# Mutating a minibinder against a bacterial type-4 uracil-DNA glycosylase

Target sequence: MDSKTVKLNEIAKEIERCDVCKKDKSGKAVPGEGNPDAEIVFVGEAPGRQEAKIGRPFVGRSGKFLRSLIREIGLVEEEVFITSPVKYLPDRGTPTSKDIAHGKIHLEKQLEIIDPKIIVLLGSVAAQGVLEEKIPIKKNHGNNIKKDRKLYFITFHPSAAIRFPPLKKLIMEDFEKLKSIL

Starting binder: MKELTEEEYEEFMEILKSLKMVIELMKDGEDYPGLSKKELKRRYREYKAKLLKYMSGEEAREILKNL

Backbone model:
């Protein structure tokens, strides 16, 4: 088992023991999953109910949509890494700013270990958790930011296509742009 | 306070997630067909009204402030 896998497993154990992460949340920890050597990491928001039952990210309806987008642009799901700033299902459906700030502690460690070239920010919670910025997603989707020799690609969270079907086309166009910079 | 059924809990969670998304979509950006600022304001009012089925107006304002 390589060094990155061991370090990521240690972070997963820290998350499972973390009382602050668990406060006002339920279900299993969802630390993230994928290739420890991934060049591309997808950052979401928080687990949904299906994710919290299983302990895996993006297994519900919006998660299946994300995984289909990943495949459509030619990526192998097993070669990417998928995570979120918030590791447990919030009892009130959405994370607070305090949840995001705490989750950043674990998320930063994961990103340092993986050391990807591209970080895909799936919505405003991801942007806040990774960049500590409140990025207006409607204005900035499909754009990227270069920082510290990494590229941060901004798009909507895949759940937006579920809740607001007119956004599906915009998300698909964003993933075509993402394909062009792979 | 009355405990929520599984169906009521799902409705409550979906209302909160939808409100957060509407608030985000109302921020700066171009109007998109079917998601104009006018349509988003209409949906905001609709979801807020649904939220009031579960709490007082004061409680709703506090939650919305933190979304």
């Amino acid at each position: 088992m390589d060094s990155k896998t061991v370090k990521l497993n240690e972070i997963a154990k820290e998350i499972e023991r973390c009382d602050v992460c668990k406060k006002d949340k339920s279900g299993k920890a969802v630390p993230g999953e994928g290739n420890p050597d991934a060049e591309i990491v997808f950052v979401g928001e928080a687990p949904g109910r299906q994710e919290a039952k299983i302990g895996r990210p993006f297994v519900g309806r919006s998660g299946k949509f994300l995984r289909s987008l990943i495949r459509e642009i030619g990526l192998v799901e097993e070669e990417v890494f998928i995570t979120s700033p918030v590791k447990y299902l919030p009892d009130r459906g959405t994370p607070t700013s305090k949840d995001i700030a705490h989750g950043k502690i674990h998320l930063e460690k994961q990103l340092e270990i993986i050391d990807p070239k591209i970080i895909v920010l799936l919505g405003s919670v991801a942007a806040q958790g990774v960049l500590e910025e409140k990025i207006p997603i409607k204005k900035n989707h499909g754009n990227n930011i270069k920082k510290d020799r990494k590229l941060y690609f901004i798009t909507f969270h895949p759940s937006a296509a579920i809740r607001f079907p007119p956004l599906k086309k915009l998300i698909m166009e964003d993933f075509e742009k993402l394909k062009s910079i792979l | 306070m009355k405990e929520l059924t599984e169906e009521e809990y799902e409705e409550f969670m979906e209302i909160l997630k939808s409100l957060k998304m509407v608030i985000e979509l109302m921020k700066d950006g171009e109007d998109y067909p079917g998601l104009s600022k006018k349509e988003l304001k209409r949906r905001y009012r609709e979801y807020k009204a649904k939220l009031l089925k579960y709490m007082s107006g004061e409680e709703a304002r506090e939650i919305l402030k933190n979304l």

All structures and binding effects here are computed, and would need confirming by experiment.

## Design 1

Problem: If Ser18Thr + Lys20Arg were made in the starting binder, would predicted binding suffer?

Solution: No, it would improve. On the binder's first helix, Arg20 trades lysine's packing against target Thr94 for a salt bridge to target Glu45. Thr18, like serine, only grazes the target. The new charge pair is the likelier cause, though neither mutation is tested alone. This becomes the running best.

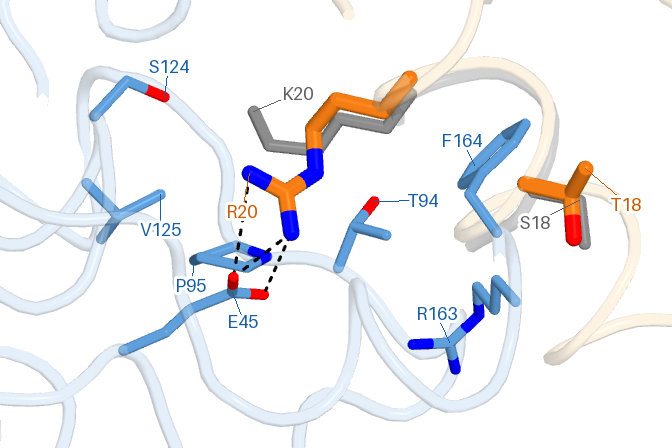
Ser18Thr + Lys20Arg near target Glu45, Thr94 and Arg163, with old side chains gray, new ones orange and target residues blue. The close-ups each come from a single predicted structure, whose polar contacts are dashed; a bond that most other predictions lack is treated as absent in the text.

## Design 2

Problem: Would Glu10Leu + Pro33Leu + Met55Tyr be preferred over the running best for engaging the target?

Solution: No, the running best is predicted to bind far better. Binder Glu10 loses the charge that paired with target Arg49, while the other mutations fall at loop positions with little or no target contact. The variant has no reliable pose, so contacts cannot identify the cause.

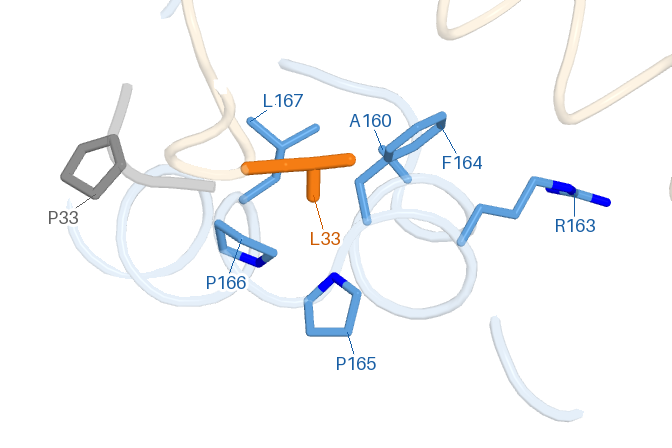
Pro33Leu, overlaid on the earlier pose, near target Phe164 and Pro166.

## Design 3

Problem: Explain whether Leu25Tyr gains or loses predicted affinity compared with the running best.

Solution: It gains affinity in the model. Late in the first helix, binder residue 25 keeps its backbone hydrogen bond to target Lys138 and its packing against Phe164 and Leu167. The ring also reaches target Phe156 and lies against Lys138, probably filling this largely hydrophobic patch better. Tyr25 is carried forward.

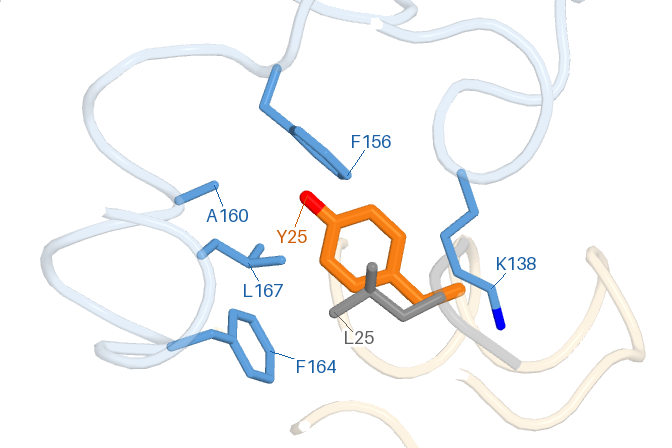
Leu25Tyr among target Lys138, Phe156, Phe164 and Leu167.

## Design 4

Problem: If Leu16Ile were made, would predicted binding suffer?

Solution: Yes, severely, and Leu16 stays. The binder's leucine rests against target Arg92, whereas the variant cannot be placed with confidence. Isoleucine branches next to the backbone, which may suit this helical site poorly, but no contacts are available to check that idea.

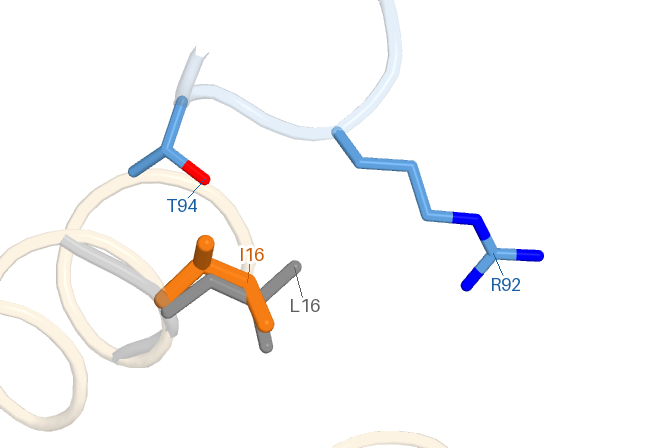
Leu16Ile, overlaid on the earlier pose, beside target Arg92 and Thr94.

## Design 5

Problem: Would Lys17Gly + Thr18Arg + Tyr25Leu be preferred over the running best?

Solution: No, the running best is expected to bind better. Binder Gly17 gives up packing on target Gly93 and Arg163, and Leu25 loses the ring's packing on target Lys138 and Phe156. Both Gly17 and Arg18 hydrogen-bond to target Arg163, but Arg18 puts a like charge beside it, as Lys17 did. Reversing design 3 probably explains part of the loss.

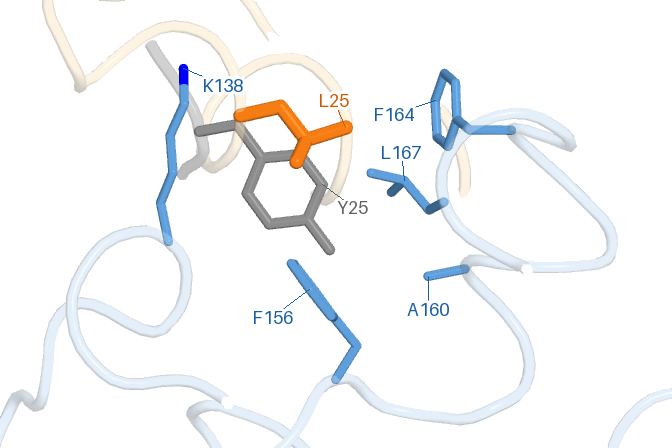
Tyr25Leu near target Lys138, Phe156 and Phe164.

## Design 6

Problem: Explain whether Ile15Val + Leu16His + Asp28Glu gains or loses predicted affinity.

Solution: It gains predicted affinity and becomes the running best. Binder His16 still packs on target Arg92, and adds hydrogen bonds to that residue's backbone and to Thr94. The longer Glu28 keeps aspartate's contacts with target Lys138, while reaching Pro136 and the Ile137 backbone. Val15 makes no lasting contact. Either set of added hydrogen bonds could account for the gain.

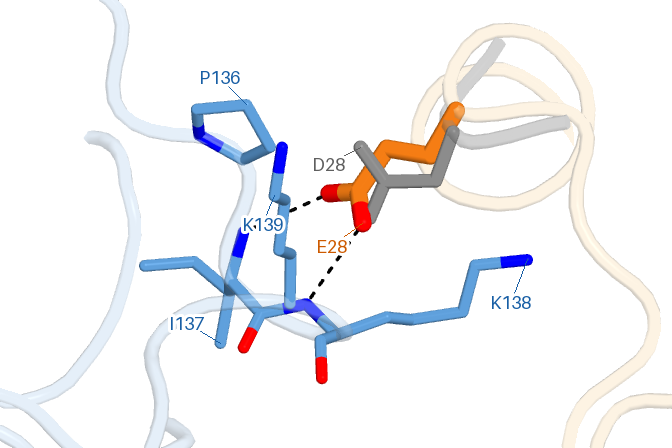
Asp28Glu beside target Pro136, Ile137 and Lys138.

## Design 7

Problem: If Tyr9His + Leu35Phe were made, would predicted binding suffer?

Solution: No, it would hold roughly steady, and the running best stands. Binder His9 keeps tyrosine's hydrogen bond to the backbone of target Asp91, though not its packing. In the binder's loop, Phe35 touches the same target residues as leucine: Lys138, Phe164 and Leu167. Either hydrophobic side chain seems adequate.

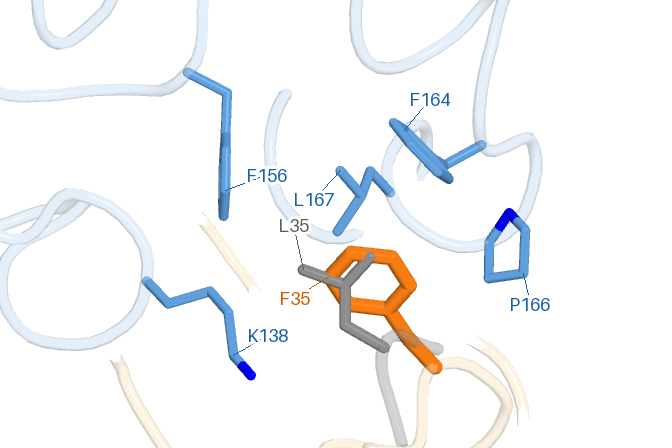
Leu35Phe near target Lys138, Phe164 and Leu167.

## Design 8

Problem: Would Arg20Gln + Lys27Glu + Glu28Asp be preferred over the running best?

Solution: No, the running best has the better computed binding. The binder shifts to another pose, with Asp28 pairing with target Arg49 and Lys53, away from Lys138. Neutral Gln20 loses the salt bridge to target Glu45, and residue 27 still has no lasting contact. Asp28 fitted the original pose earlier, so it is unlikely to cause the shift alone.

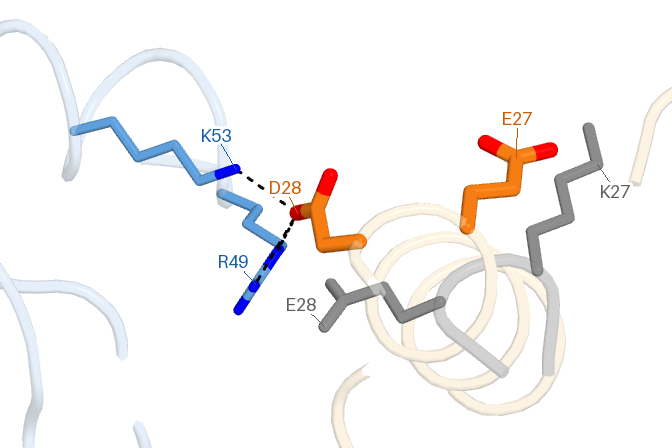
Lys27Glu + Glu28Asp near target Arg49 and Lys53, with the old binder overlaid on the new pose.

## Design 9

Problem: Explain whether Met13Trp gains or loses predicted affinity.

Solution: It loses affinity in the model, so Met13 stays. On the binder's first helix, tryptophan keeps methionine's packing against target Leu89 and Gly93 and adds Gly48. The contacts do not explain the loss, although a rigid ring may fit these target loops less well than a flexible chain.

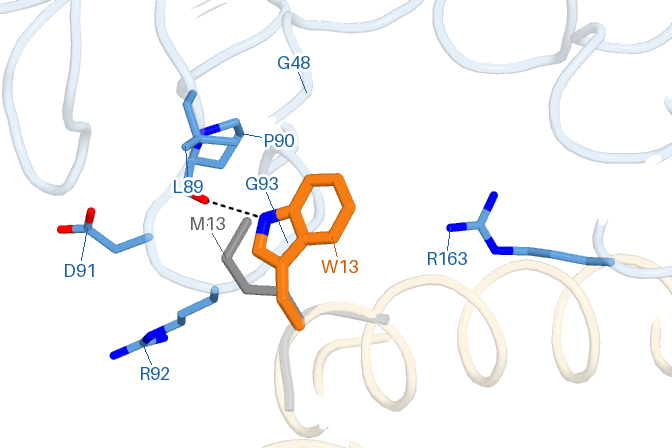
Met13Trp near target Gly48, Leu89 and Gly93.

## Design 10

Problem: If Glu10Leu + Glu30Asp were made, would predicted binding suffer?

Solution: No, it would stay about level, and neither mutation is kept. Binder Leu10 still packs on target Arg49 without the salt bridge, suggesting that this charge pair is dispensable. Loop residue 30 bonds to target Lys138 through its own backbone, which a shorter side chain preserves.

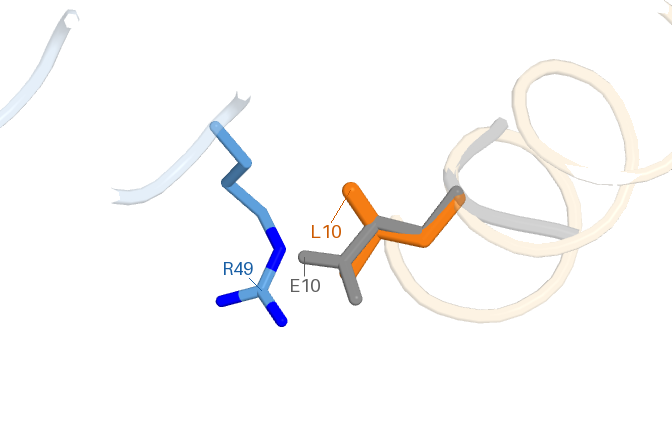
Glu10Leu beside target Arg49.

## Design 11

Problem: Would Tyr32Asn + Leu35Glu be preferred over the running best?

Solution: No, the running best is predicted to bind far better. In the binder's loop, Tyr32 packs on target Lys138, His141 and Leu170 and hydrogen-bonds to His141, while Leu35 covers Lys138, Phe164 and Leu167. The replacements lose all of this, and the pose changes. Small polar or charged groups probably cannot hold this greasy surface, though their separate effects are unknown.

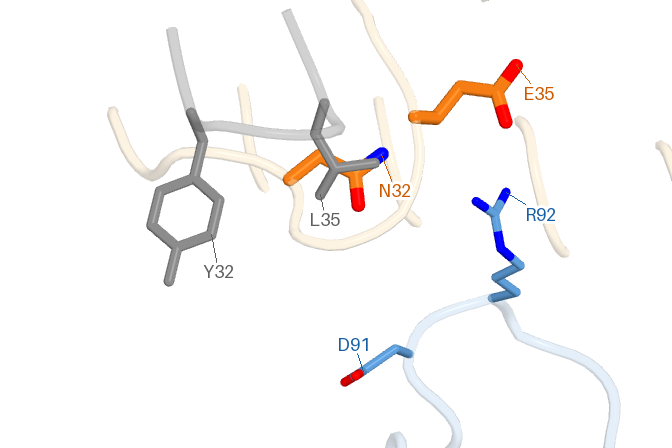
Tyr32Asn + Leu35Glu with target Asp91 and Arg92, the old binder overlaid on the new pose.

## Design 12

Problem: Explain whether Tyr9Arg + Lys17Arg + Lys37Leu gains or loses predicted affinity.

Solution: It gains computed affinity, and all three mutations are carried forward. Binder Arg17 keeps lysine's packing and adds a hydrogen bond to the backbone of target Gly93, despite the like charge of target Arg163 nearby. Arg9 loses tyrosine's hold on target Asp91, and Leu37, on the second helix, has no lasting contact. Binder Met13 gains packing on target Asp91 and Arg92. Arg17 is a plausible but unisolated contributor.

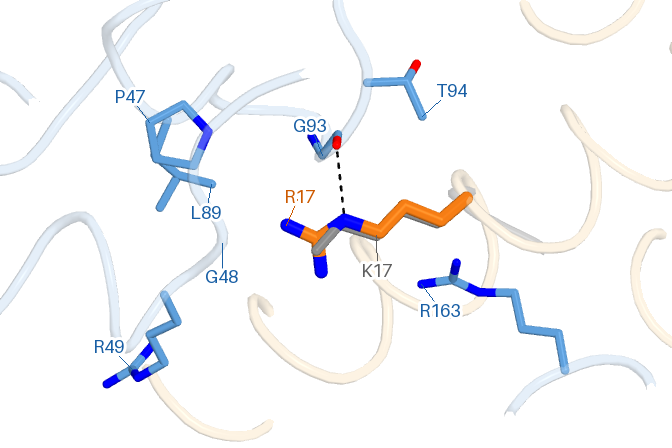
Lys17Arg near target Gly93, Thr94 and Arg163.

## Design 13

Problem: If Arg9Gln were made, would predicted binding suffer?

Solution: No, it would be essentially unchanged, so Arg9 remains. Binder Gln9 hydrogen-bonds to the backbone of target Asp91, which arginine only brushes. That bond apparently adds little.

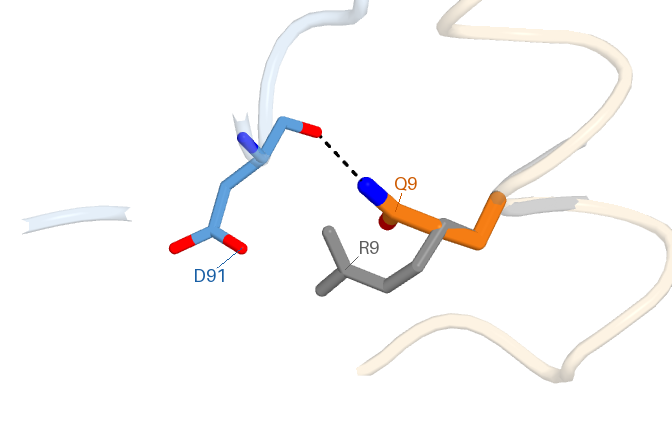
Arg9Gln beside target Asp91.

## Design 14

Problem: Would Glu10Leu + Arg20Ile be preferred over the running best?

Solution: No, the running best is expected to bind far better. Binder Leu10 packs on target Arg49 as glutamate does. Ile20 still touches target Thr94 but cannot form the salt bridge to Glu45. Since design 10 tolerates Leu10, suspicion falls on losing Arg20, in line with designs 1 and 8.

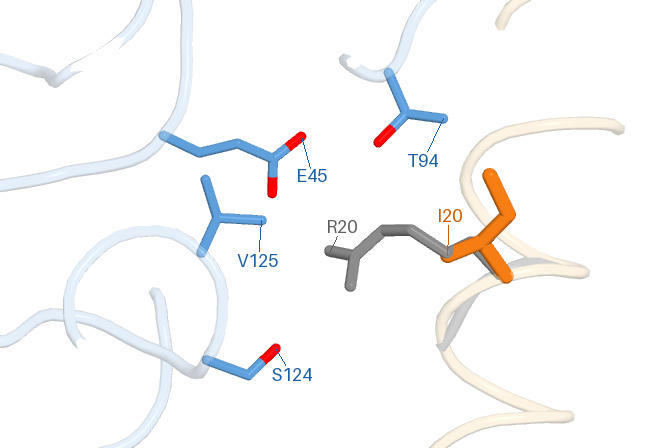
Arg20Ile near target Glu45 and Thr94.

## Design 15

Problem: Explain whether Glu6Asp + Arg17Gly + Tyr25Leu gains or loses predicted affinity.

Solution: It loses predicted affinity and is dropped. Each binder side chain shrinks: Asp6 loses the salt bridge to target Arg49, Gly17 loses the hydrogen bond to target Gly93 and most of its packing, and Leu25 no longer reaches target Phe156 or Phe164. Any of these could contribute.

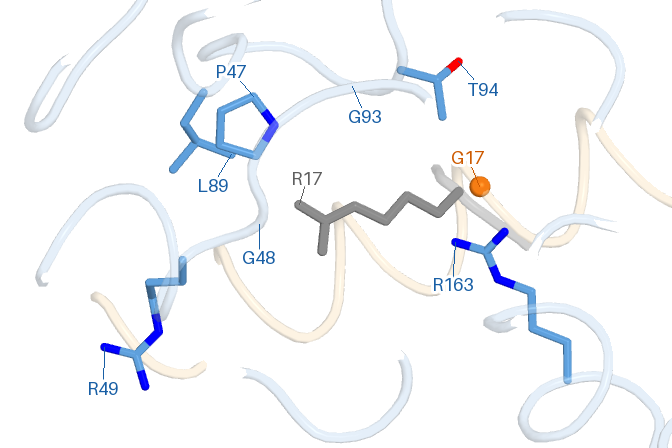
Arg17Gly near target Gly93, Thr94 and Arg163.

## Design 16

Problem: If Glu24Arg + Tyr32Trp + Pro33Gly were made, would predicted binding suffer?

Solution: Yes, greatly, and none is kept. In the running best, binder Glu24 hydrogen-bonds to target Ser124 and Tyr32 to target His141. Charge reversal, a bulkier ring or a looser loop could each disturb this region, but with no dependable pose the cause remains open.

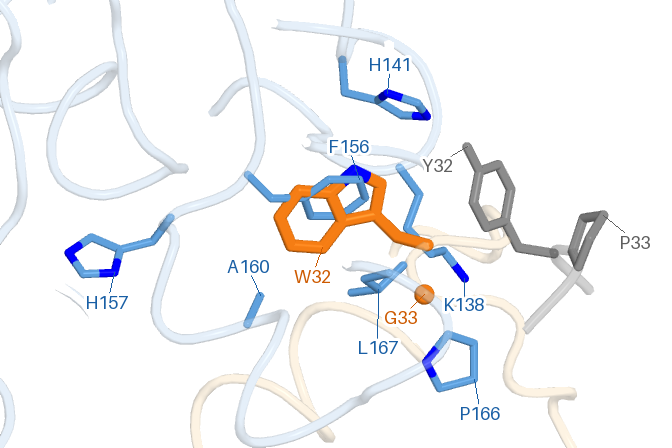
Tyr32Trp + Pro33Gly, overlaid on the earlier pose, near target Lys138, His141 and Pro166.

## What the predictions favor

Design 12 is the best overall, with a confidently modelled interface and far better predicted binding than the starting binder.

Final binder: MKELTEEEREEFMEVHRTLRMVIEYMKEGEDYPGLSLKELKRRYREYKAKLLKYMSGEEAREILKNL

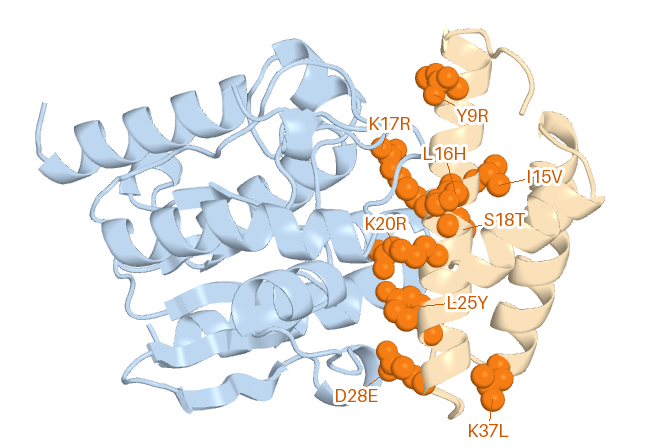
The final complex, with the target pale blue, the binder pale orange and side chains changed from the start as orange spheres.

The predictions favor a first helix that combines packing with well-placed polar groups. Binder Arg20 pairs with target Glu45, while flexible Met13, hydrogen-bonding His16 and long Arg17 engage the target loop from Leu89 to Thr94. Binder Glu28 reaches the backbone of target Ile137 and Lys138.

The target surface around Phe156, Phe164, Leu167 and Leu170 favors aromatic or hydrophobic partners: binder Tyr25, which helps on its own, Tyr32, and leucine or phenylalanine at 35. Binder positions 9, 10 and 30 appear more forgiving.

The predictions argue against isoleucine at binder position 16 and tryptophan at 13. On evidence from combined mutations, they also discourage a neutral residue at 20, glycine at 17, and small polar or charged replacements at 32 and 35.